Designing a minibinder for RnfG

The target is the electron transport complex protein RnfG from Bacteroidales, possibly a single domain of it.

Target sequence: MPEKKEITICLGSSCFARGNKKTLQVIQKFIQDHNLEQHVFFHGGHCFGHCEKAPILRINKRIYEQVDSLNVIDILSDEFEGYY

Starting binder: SPDMEFFESILEEVDENDALAKKYAAEGDVEGLSEAISRLSDAKAKIENFLDDNPDTMIGQLILEFISDIISEFAEILEELQQ

Here is the predicted structure of the unmutated complex.
Amino acid sequence: MPEKKEITICLGSSCFARGNKKTLQVIQKFIQDHNLEQHVFFHGGHCFGHCEKAPILRINKRIYEQVDSLNVIDILSDEFEGYY
Amino acid sequence: SPDMEFFESILEEVDENDALAKKYAAEGDVEGLSEAISRLSDAKAKIENFLDDNPDTMIGQLILEFISDIISEFAEILEELQQ
Repeated sequence: MPEKKEITICLGSSCFARGNKKTLQVIQKFIQDHNLEQHVFFHGGHCFGHCEKAPILRINKRIYEQVDSLNVIDILSDEFEGYY
Repeated sequence: SPDMEFFESILEEVDENDALAKKYAAEGDVEGLSEAISRLSDAKAKIENFLDDNPDTMIGQLILEFISDIISEFAEILEELQQ
């Protein structure tokens, strides 16, 4: 059984308004489309002190910078390779 | 969507009061910090009410957890200032 992944996204209002609301929708749809709900712990946080590199997405211990609704698809496809 | 506009407004309220709470904590302003925590609790209640009607909303659950963590951090600081 594949390991659950912890996904953390910045919920600061600026990050949310400027792109993360759209990115969250893409992540949610990706999880739903690939039936990954049982393999994900998803929670929100602040930018983790990386505001100039925002938006930040963390998956387990890996930090992804300047994430948007377009590049997040490639990140998720790579991270969940073999899960679906 | 209406739900995303609602979430955006909640997060704006949270950011404003998070910034105020940080300021009041640094100043040792017990009354100001207590008020900021109360406003954060109001924002939390709004998302809780949303989740009562929409319990399986992933984004709503993320926001609820986020606000709860902020409140806990400042409640601990408030308690320390009152000793």

Every structure and binding outcome here is computed, not measured.

1. True or false: with phenylalanine 7 to isoleucine and aspartate 15 to leucine, the binder falls behind the running best, our starting design. True, predicted binding is far weaker. In the starting binder's first helix, Phe7 rests against target Phe16, and Asp15 hydrogen-bonds to target Ser13, including its backbone. Leucine cannot replace those side-chain bonds and isoleucine has no ring, so either could explain why the variant has no reliable placement.

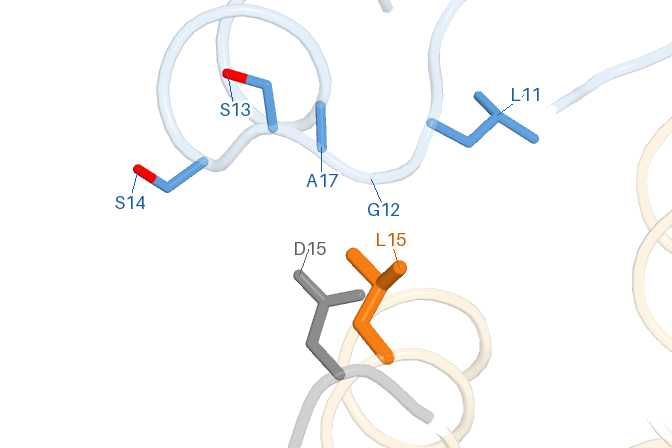
Aspartate 15 to leucine near target Gly12, Ser13 and Ser14, with the old side chain gray, the new one orange and target residues blue. The close-ups each come from a single predicted structure, whose polar contacts are dashed; only those that persist from model to model count as bonds in the text.

2. Should I expect aspartate 15 to serine and phenylalanine 66 to isoleucine to boost binding? No, expect a decline. Binder Phe66, in the third helix, covers target Leu11, Gly45 and His46. Isoleucine is smaller, and serine may be too short for Asp15's hydrogen bonds, but the modelled complex is too uncertain to show which matters.

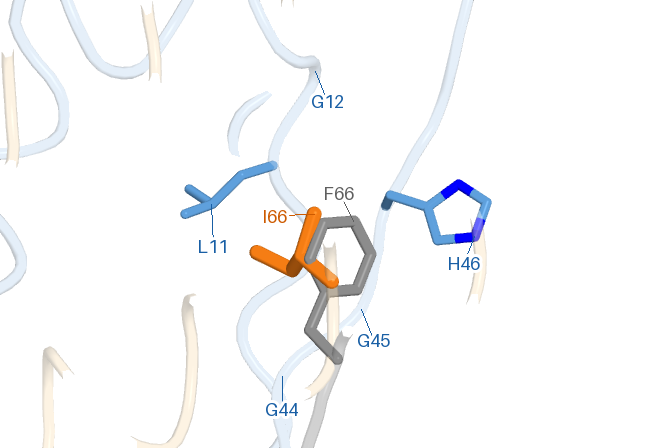
Phenylalanine 66 to isoleucine near target Leu11, Gly45 and His46.

3. Before I order leucine 11 to glycine and glutamate 12 to tyrosine, do they hurt binding? Yes, predicted binding suffers badly. Binder Leu11 lies against target Ser13 and Phe16, while Glu12 only grazes that serine. No dependable pose emerges. Glycine removes a hydrophobic side chain and tends to destabilize helices, though the bulky tyrosine may contribute too.

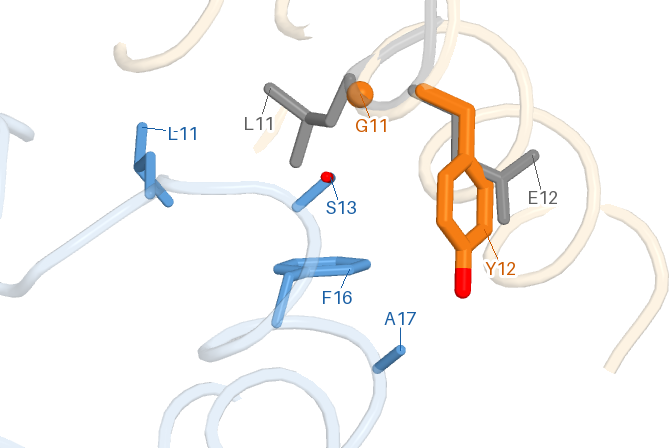
Leucine 11 to glycine and glutamate 12 to tyrosine, laid onto the earlier design's pose near target Ser13 and Phe16.

4. True or false: glutamate 8 to aspartate with leucine 11 to alanine weakens binding. True, according to the prediction. Binder Glu8 touches target Phe16 and Ala17 and forms a salt bridge with Lys21. Aspartate keeps the charge with less reach, and alanine offers less surface than leucine. Either shortening could account for the uncertain docking.

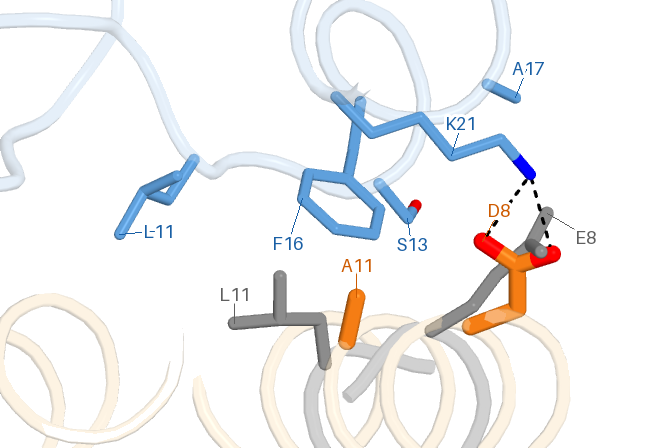
Glutamate 8 to aspartate and leucine 11 to alanine near target Ser13, Phe16, Ala17 and Lys21.

5. Should I expect a gain from isoleucine 63 to tryptophan and phenylalanine 66 to leucine? No, expect weaker binding. Binder Ile63 only brushes target Leu11. Tryptophan may crowd that spot while leucine covers less than Phe66 did, although the new contacts cannot be trusted.

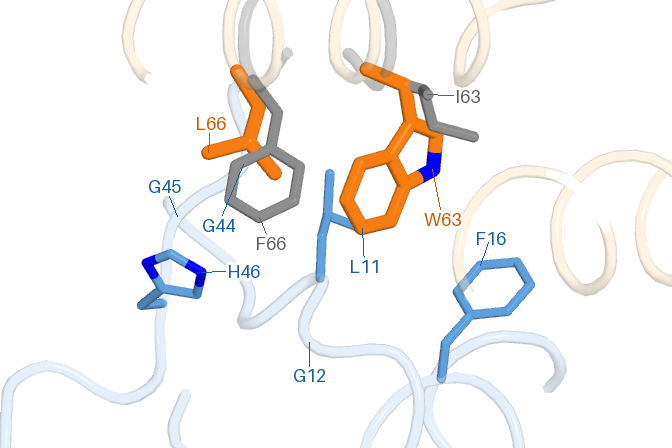
Isoleucine 63 to tryptophan and phenylalanine 66 to leucine, laid onto the earlier design's pose near target Leu11, Phe16 and His46.

6. Before I order phenylalanine 7 to leucine and phenylalanine 66 to glutamine, will they cost me binding? Yes, the prediction is worse. The binder gives up its rings against target Phe16 and His46 and finds no clear position. Polar glutamine seems a poor partner for target Leu11, but the two effects cannot be separated.

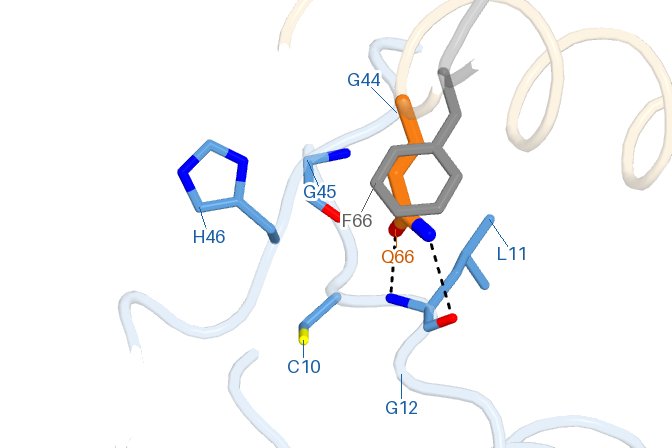
Phenylalanine 66 to glutamine near target Leu11, Gly45 and His46.

7. True or false: isoleucine 59 to alanine with phenylalanine 66 to isoleucine binds less well than the running best. False; it is predicted to bind about as well. Binder Ala59 nearly loses the contact Ile59 had with target Leu24, while Ile66 keeps the phenylalanine's partners and adds target Gly44. Binder Asp15 and Asp18 also engage target His46, and binder Leu62 meets target Leu11, perhaps compensating. Isoleucine can evidently serve at 66, which casts suspicion on the serine in variant 2. The starting design remains the running best.

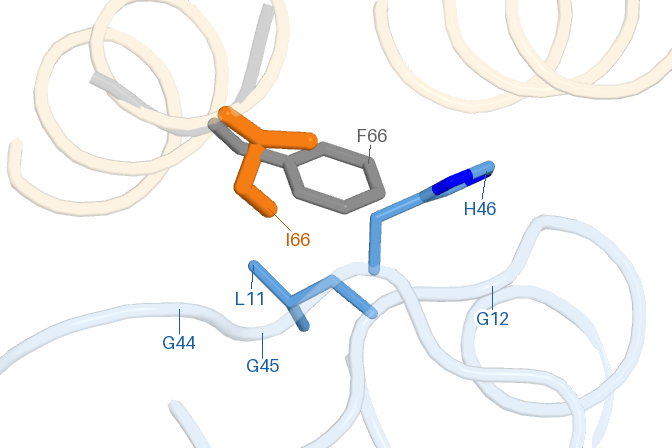
Phenylalanine 66 to isoleucine near target Leu11, Gly44, Gly45 and His46.

8. Should I expect leucine 11 to methionine and glutamate 12 to tyrosine to help? No, expect a drop. Flexible methionine may fit target Ser13 and Phe16 less snugly than leucine, or tyrosine may intrude beside them. The pose is too doubtful to decide.

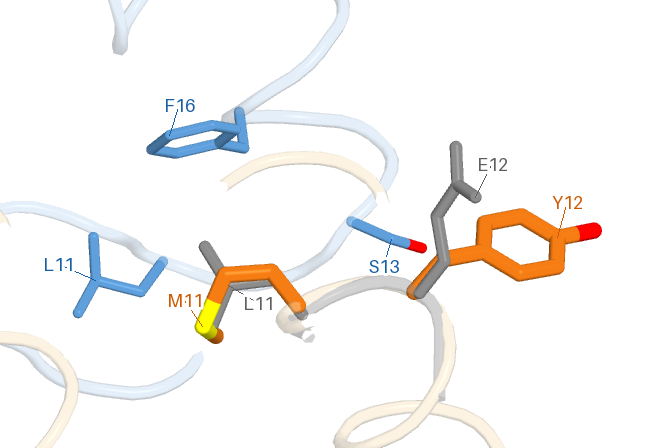
Leucine 11 to methionine and glutamate 12 to tyrosine near target Ser13 and Phe16.

9. Before aspartate 15 to asparagine and phenylalanine 66 to methionine go on the order sheet, do they hurt? Yes, predicted binding suffers, and the binder has no settled position. Asparagine swaps a charged oxygen for an amide group, which could weaken the bonds to target Ser13, though the methionine may share responsibility.

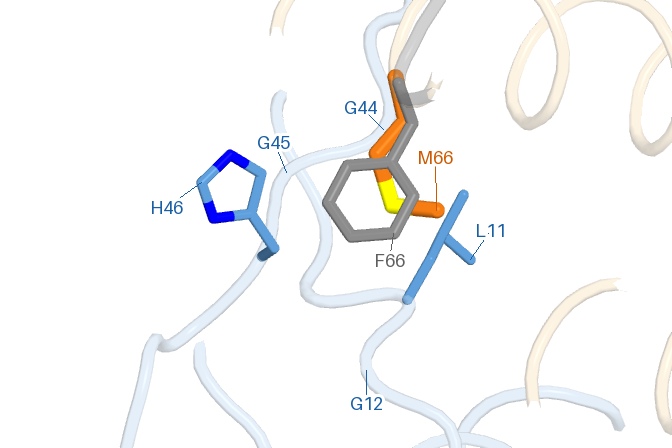
Phenylalanine 66 to methionine near target Leu11, Gly45 and His46.

10. True or false: phenylalanine 66 to glycine alone weakens binding. True, predicted binding falls, with no convincing complex. This substitution isolates position 66. The binder probably needs a side chain there to cover target Leu11, Gly45 and His46, and glycine may also loosen the helix.

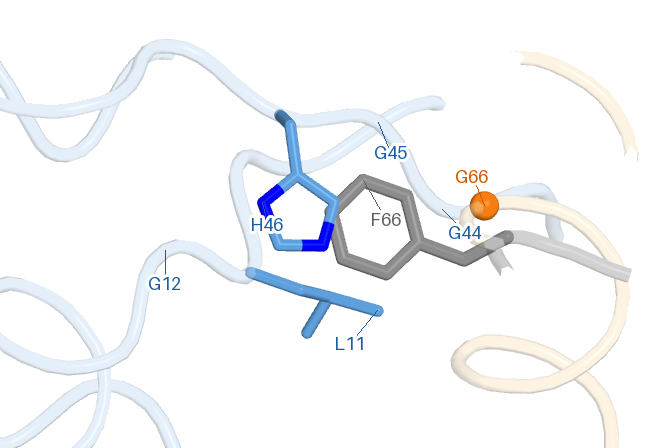
Phenylalanine 66 to glycine near target Leu11, Gly45 and His46.

11. Should I expect methionine 4 to histidine and glutamate 8 to tyrosine to boost binding? No, expect little change. Binder Met4 touched target Gln25, whereas His4 meets Phe16. Binder Tyr8 loses the salt bridge but lies across target Ser13, Phe16 and Ala17, and binder Leu62 gains target Leu24. The new packing may offset the lost charge pair. Neither substitution is kept.

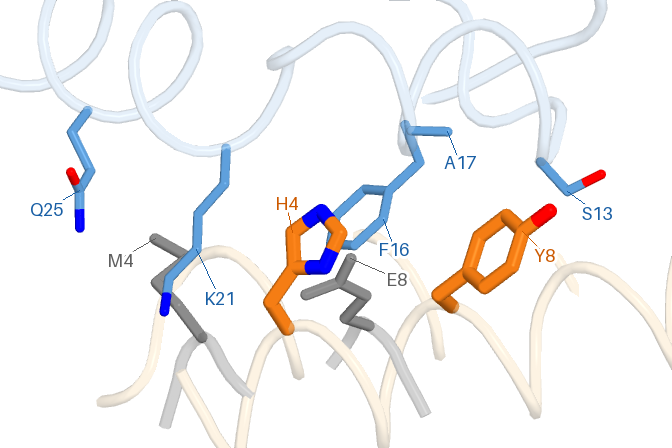
Methionine 4 to histidine and glutamate 8 to tyrosine near target Ser13, Phe16, Lys21 and Gln25.

12. Before I order leucine 11 to methionine and phenylalanine 66 to methionine, is there a penalty? Yes, binding is predicted to weaken, and the docking is unreliable. Both side chains stay hydrophobic, so shape may matter against target Phe16 or around His46. Neither methionine has been tested alone.

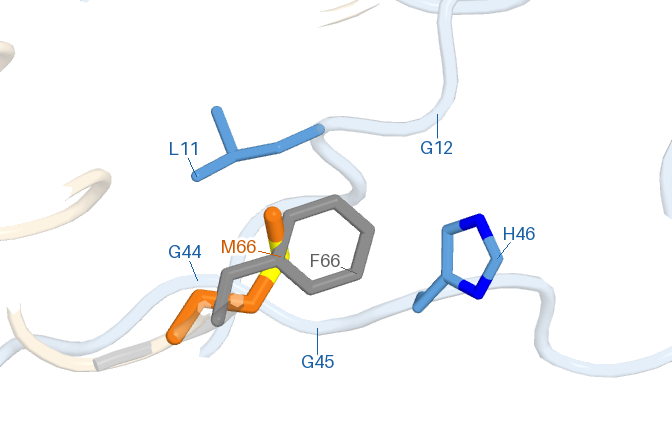
Phenylalanine 66 to methionine near target Leu11, Gly45 and His46.

13. True or false: aspartate 18 to threonine sets the binder back. False; predicted binding is about the same. Binder Asp18 only skims target His46, and Thr18 makes no lasting contact, while binder Glu12 settles against target Ser13. Position 18 appears peripheral, and the aspartate stays.

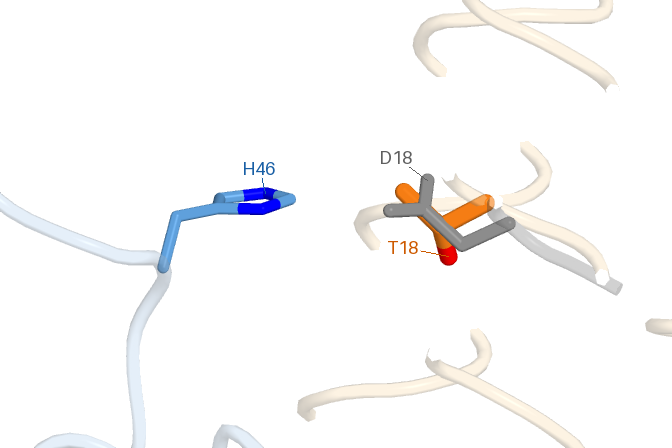
Aspartate 18 to threonine near target His46.

14. Should I expect methionine 58 to phenylalanine to strengthen binding? Yes, a boost is predicted. At the start of the binder's third helix, Met58 touched only target Phe42. Phe58 keeps that contact and reaches Leu24 and Gln28, so the broad ring seems to bridge the target's strand and helix. Binder Leu62 also gains target Leu24, and binder Glu12 gains target Ser13. This becomes the running best.

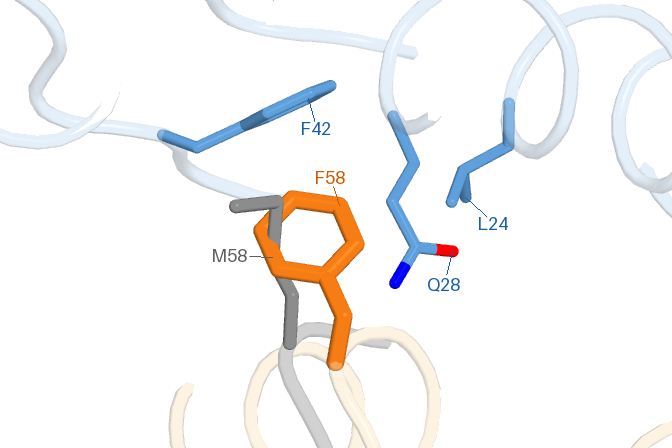
Methionine 58 to phenylalanine near target Leu24, Gln28 and Phe42.

15. Before I add lysine 22 to arginine and leucine 62 to methionine, do they hurt binding? No, they are predicted to help greatly. Binder Met62 keeps leucine's contacts with target Leu11, Leu24, Phe42 and His43 and extends to Gly44, while binder Ile59 picks up target Gln25. Position 22 has no steady target contact either way. A longer, pliable chain following the target's strand is the likelier explanation, though it is not tested alone. Both substitutions join the running best.

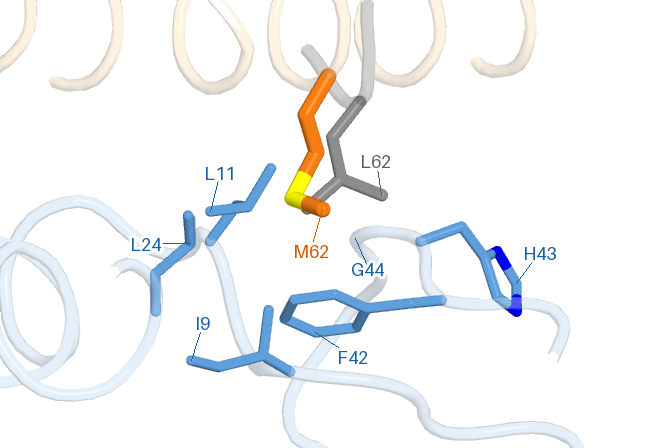
Leucine 62 to methionine near target Leu11, Leu24, Phe42, His43 and Gly44.

16. True or false: with glutamate 8 to arginine, the binder trails the running best. True, predicted binding is far weaker. Binder Arg8 still touches target Phe16 but loses Ala17 and the Lys21 salt bridge, and binder Ile59 loses target Gln25. Since tyrosine was tolerated in variant 11, the larger problem is probably a positive charge facing the lysine.

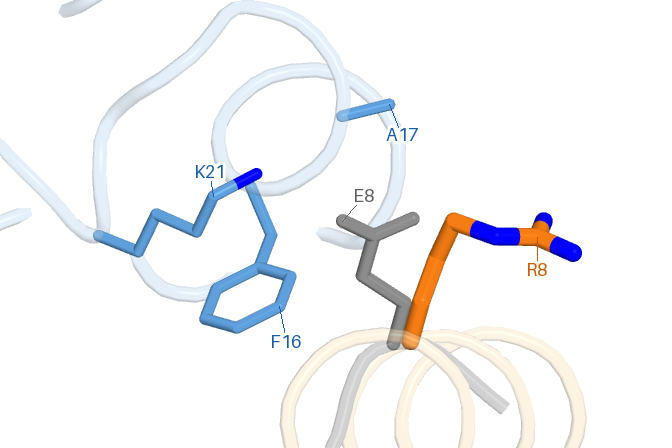
Glutamate 8 to arginine near target Phe16, Ala17 and Lys21.

17. Should I expect glutamate 12 to phenylalanine and methionine 62 to tryptophan to improve binding? No, expect a steep decline. Of the methionine's partners, binder Trp62 keeps only target Phe42, and Phe12 has less contact with target Ser13 than glutamate did. Binder Phe58 loses target Leu24, although Met4 gains target Gln25. Tryptophan may prop the surfaces apart, but Phe12 could contribute.

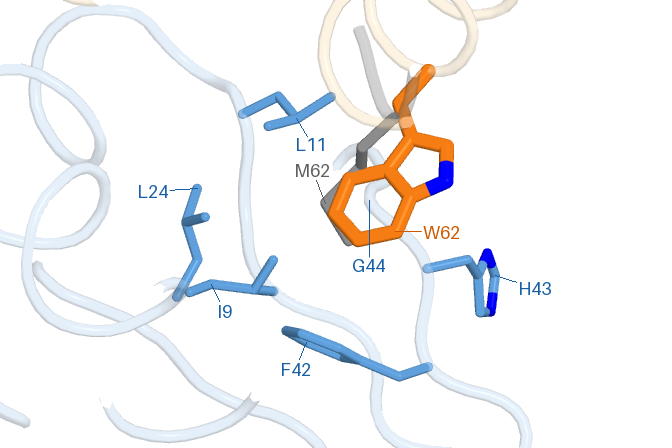
Methionine 62 to tryptophan near target Leu11, Leu24, Phe42, His43 and Gly44.

18. Before I order isoleucine 59 to threonine and glutamate 65 to arginine, will binding suffer? No, it is predicted to improve. Binder Thr59 keeps target Phe16 and Leu24 but lets go of Gln25. Arg65 lies against target Phe41, where glutamate had no steady contact, and arginine's flat, charged tip suits aromatic rings. However, binder Met62 loses target Leu11 and Gly44, so the contacts only partly explain the gain. Both substitutions are kept.

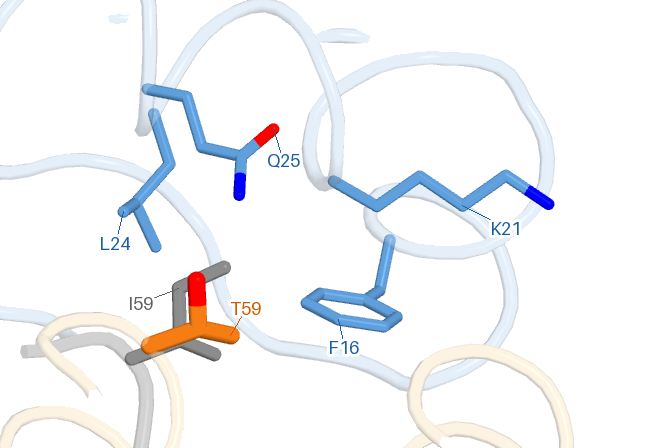
Isoleucine 59 to threonine near target Phe16, Leu24 and Gln25.

Variant 18 is the overall best, carrying Arg22, Phe58, Thr59, Met62 and Arg65. Its interface is confidently modelled, and it is predicted to bind far better than the starting design.

Final binder: SPDMEFFESILEEVDENDALARKYAAEGDVEGLSEAISRLSDAKAKIENFLDDNPDTFTGQMILRFISDIISEFAEILEELQQ

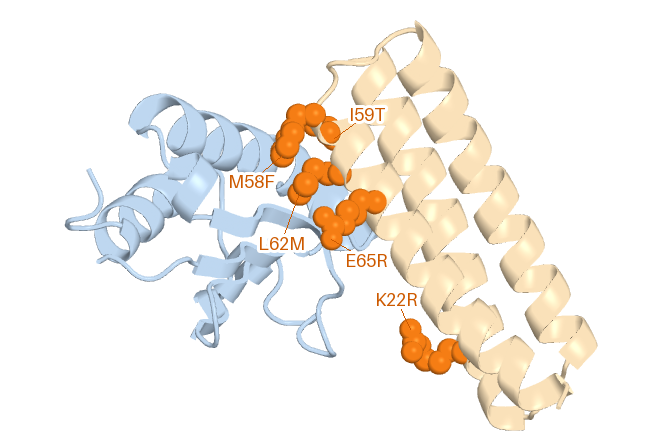
The whole final complex, with the target pale blue, the binder pale orange and side chains that differ from the start as orange spheres.

So what does this target want? On the binder's first helix, the predictions favor keeping Phe7 and Leu11 against target Phe16, Asp15 hydrogen-bonded to target Ser13, and Glu8 paired with target Lys21. They argue against a positive charge at 8. Replacements at 7, 11 and 15, and aromatic rings at 12, all fared poorly, though always alongside another substitution.

On the third helix, the predictions favor an aromatic ring at 58 spanning target Leu24 and Phe42, and a flexible hydrophobic chain at 62 along target Phe42 and His43. Position 59 accepts smaller residues, and threonine there works well together with arginine at 65, which reaches target Phe41. Position 66 needs a substantial hydrophobic side chain over target Leu11, Gly45 and His46, with phenylalanine the best-supported choice. Avoid glycine there, and be wary of tryptophan at 62 or 63.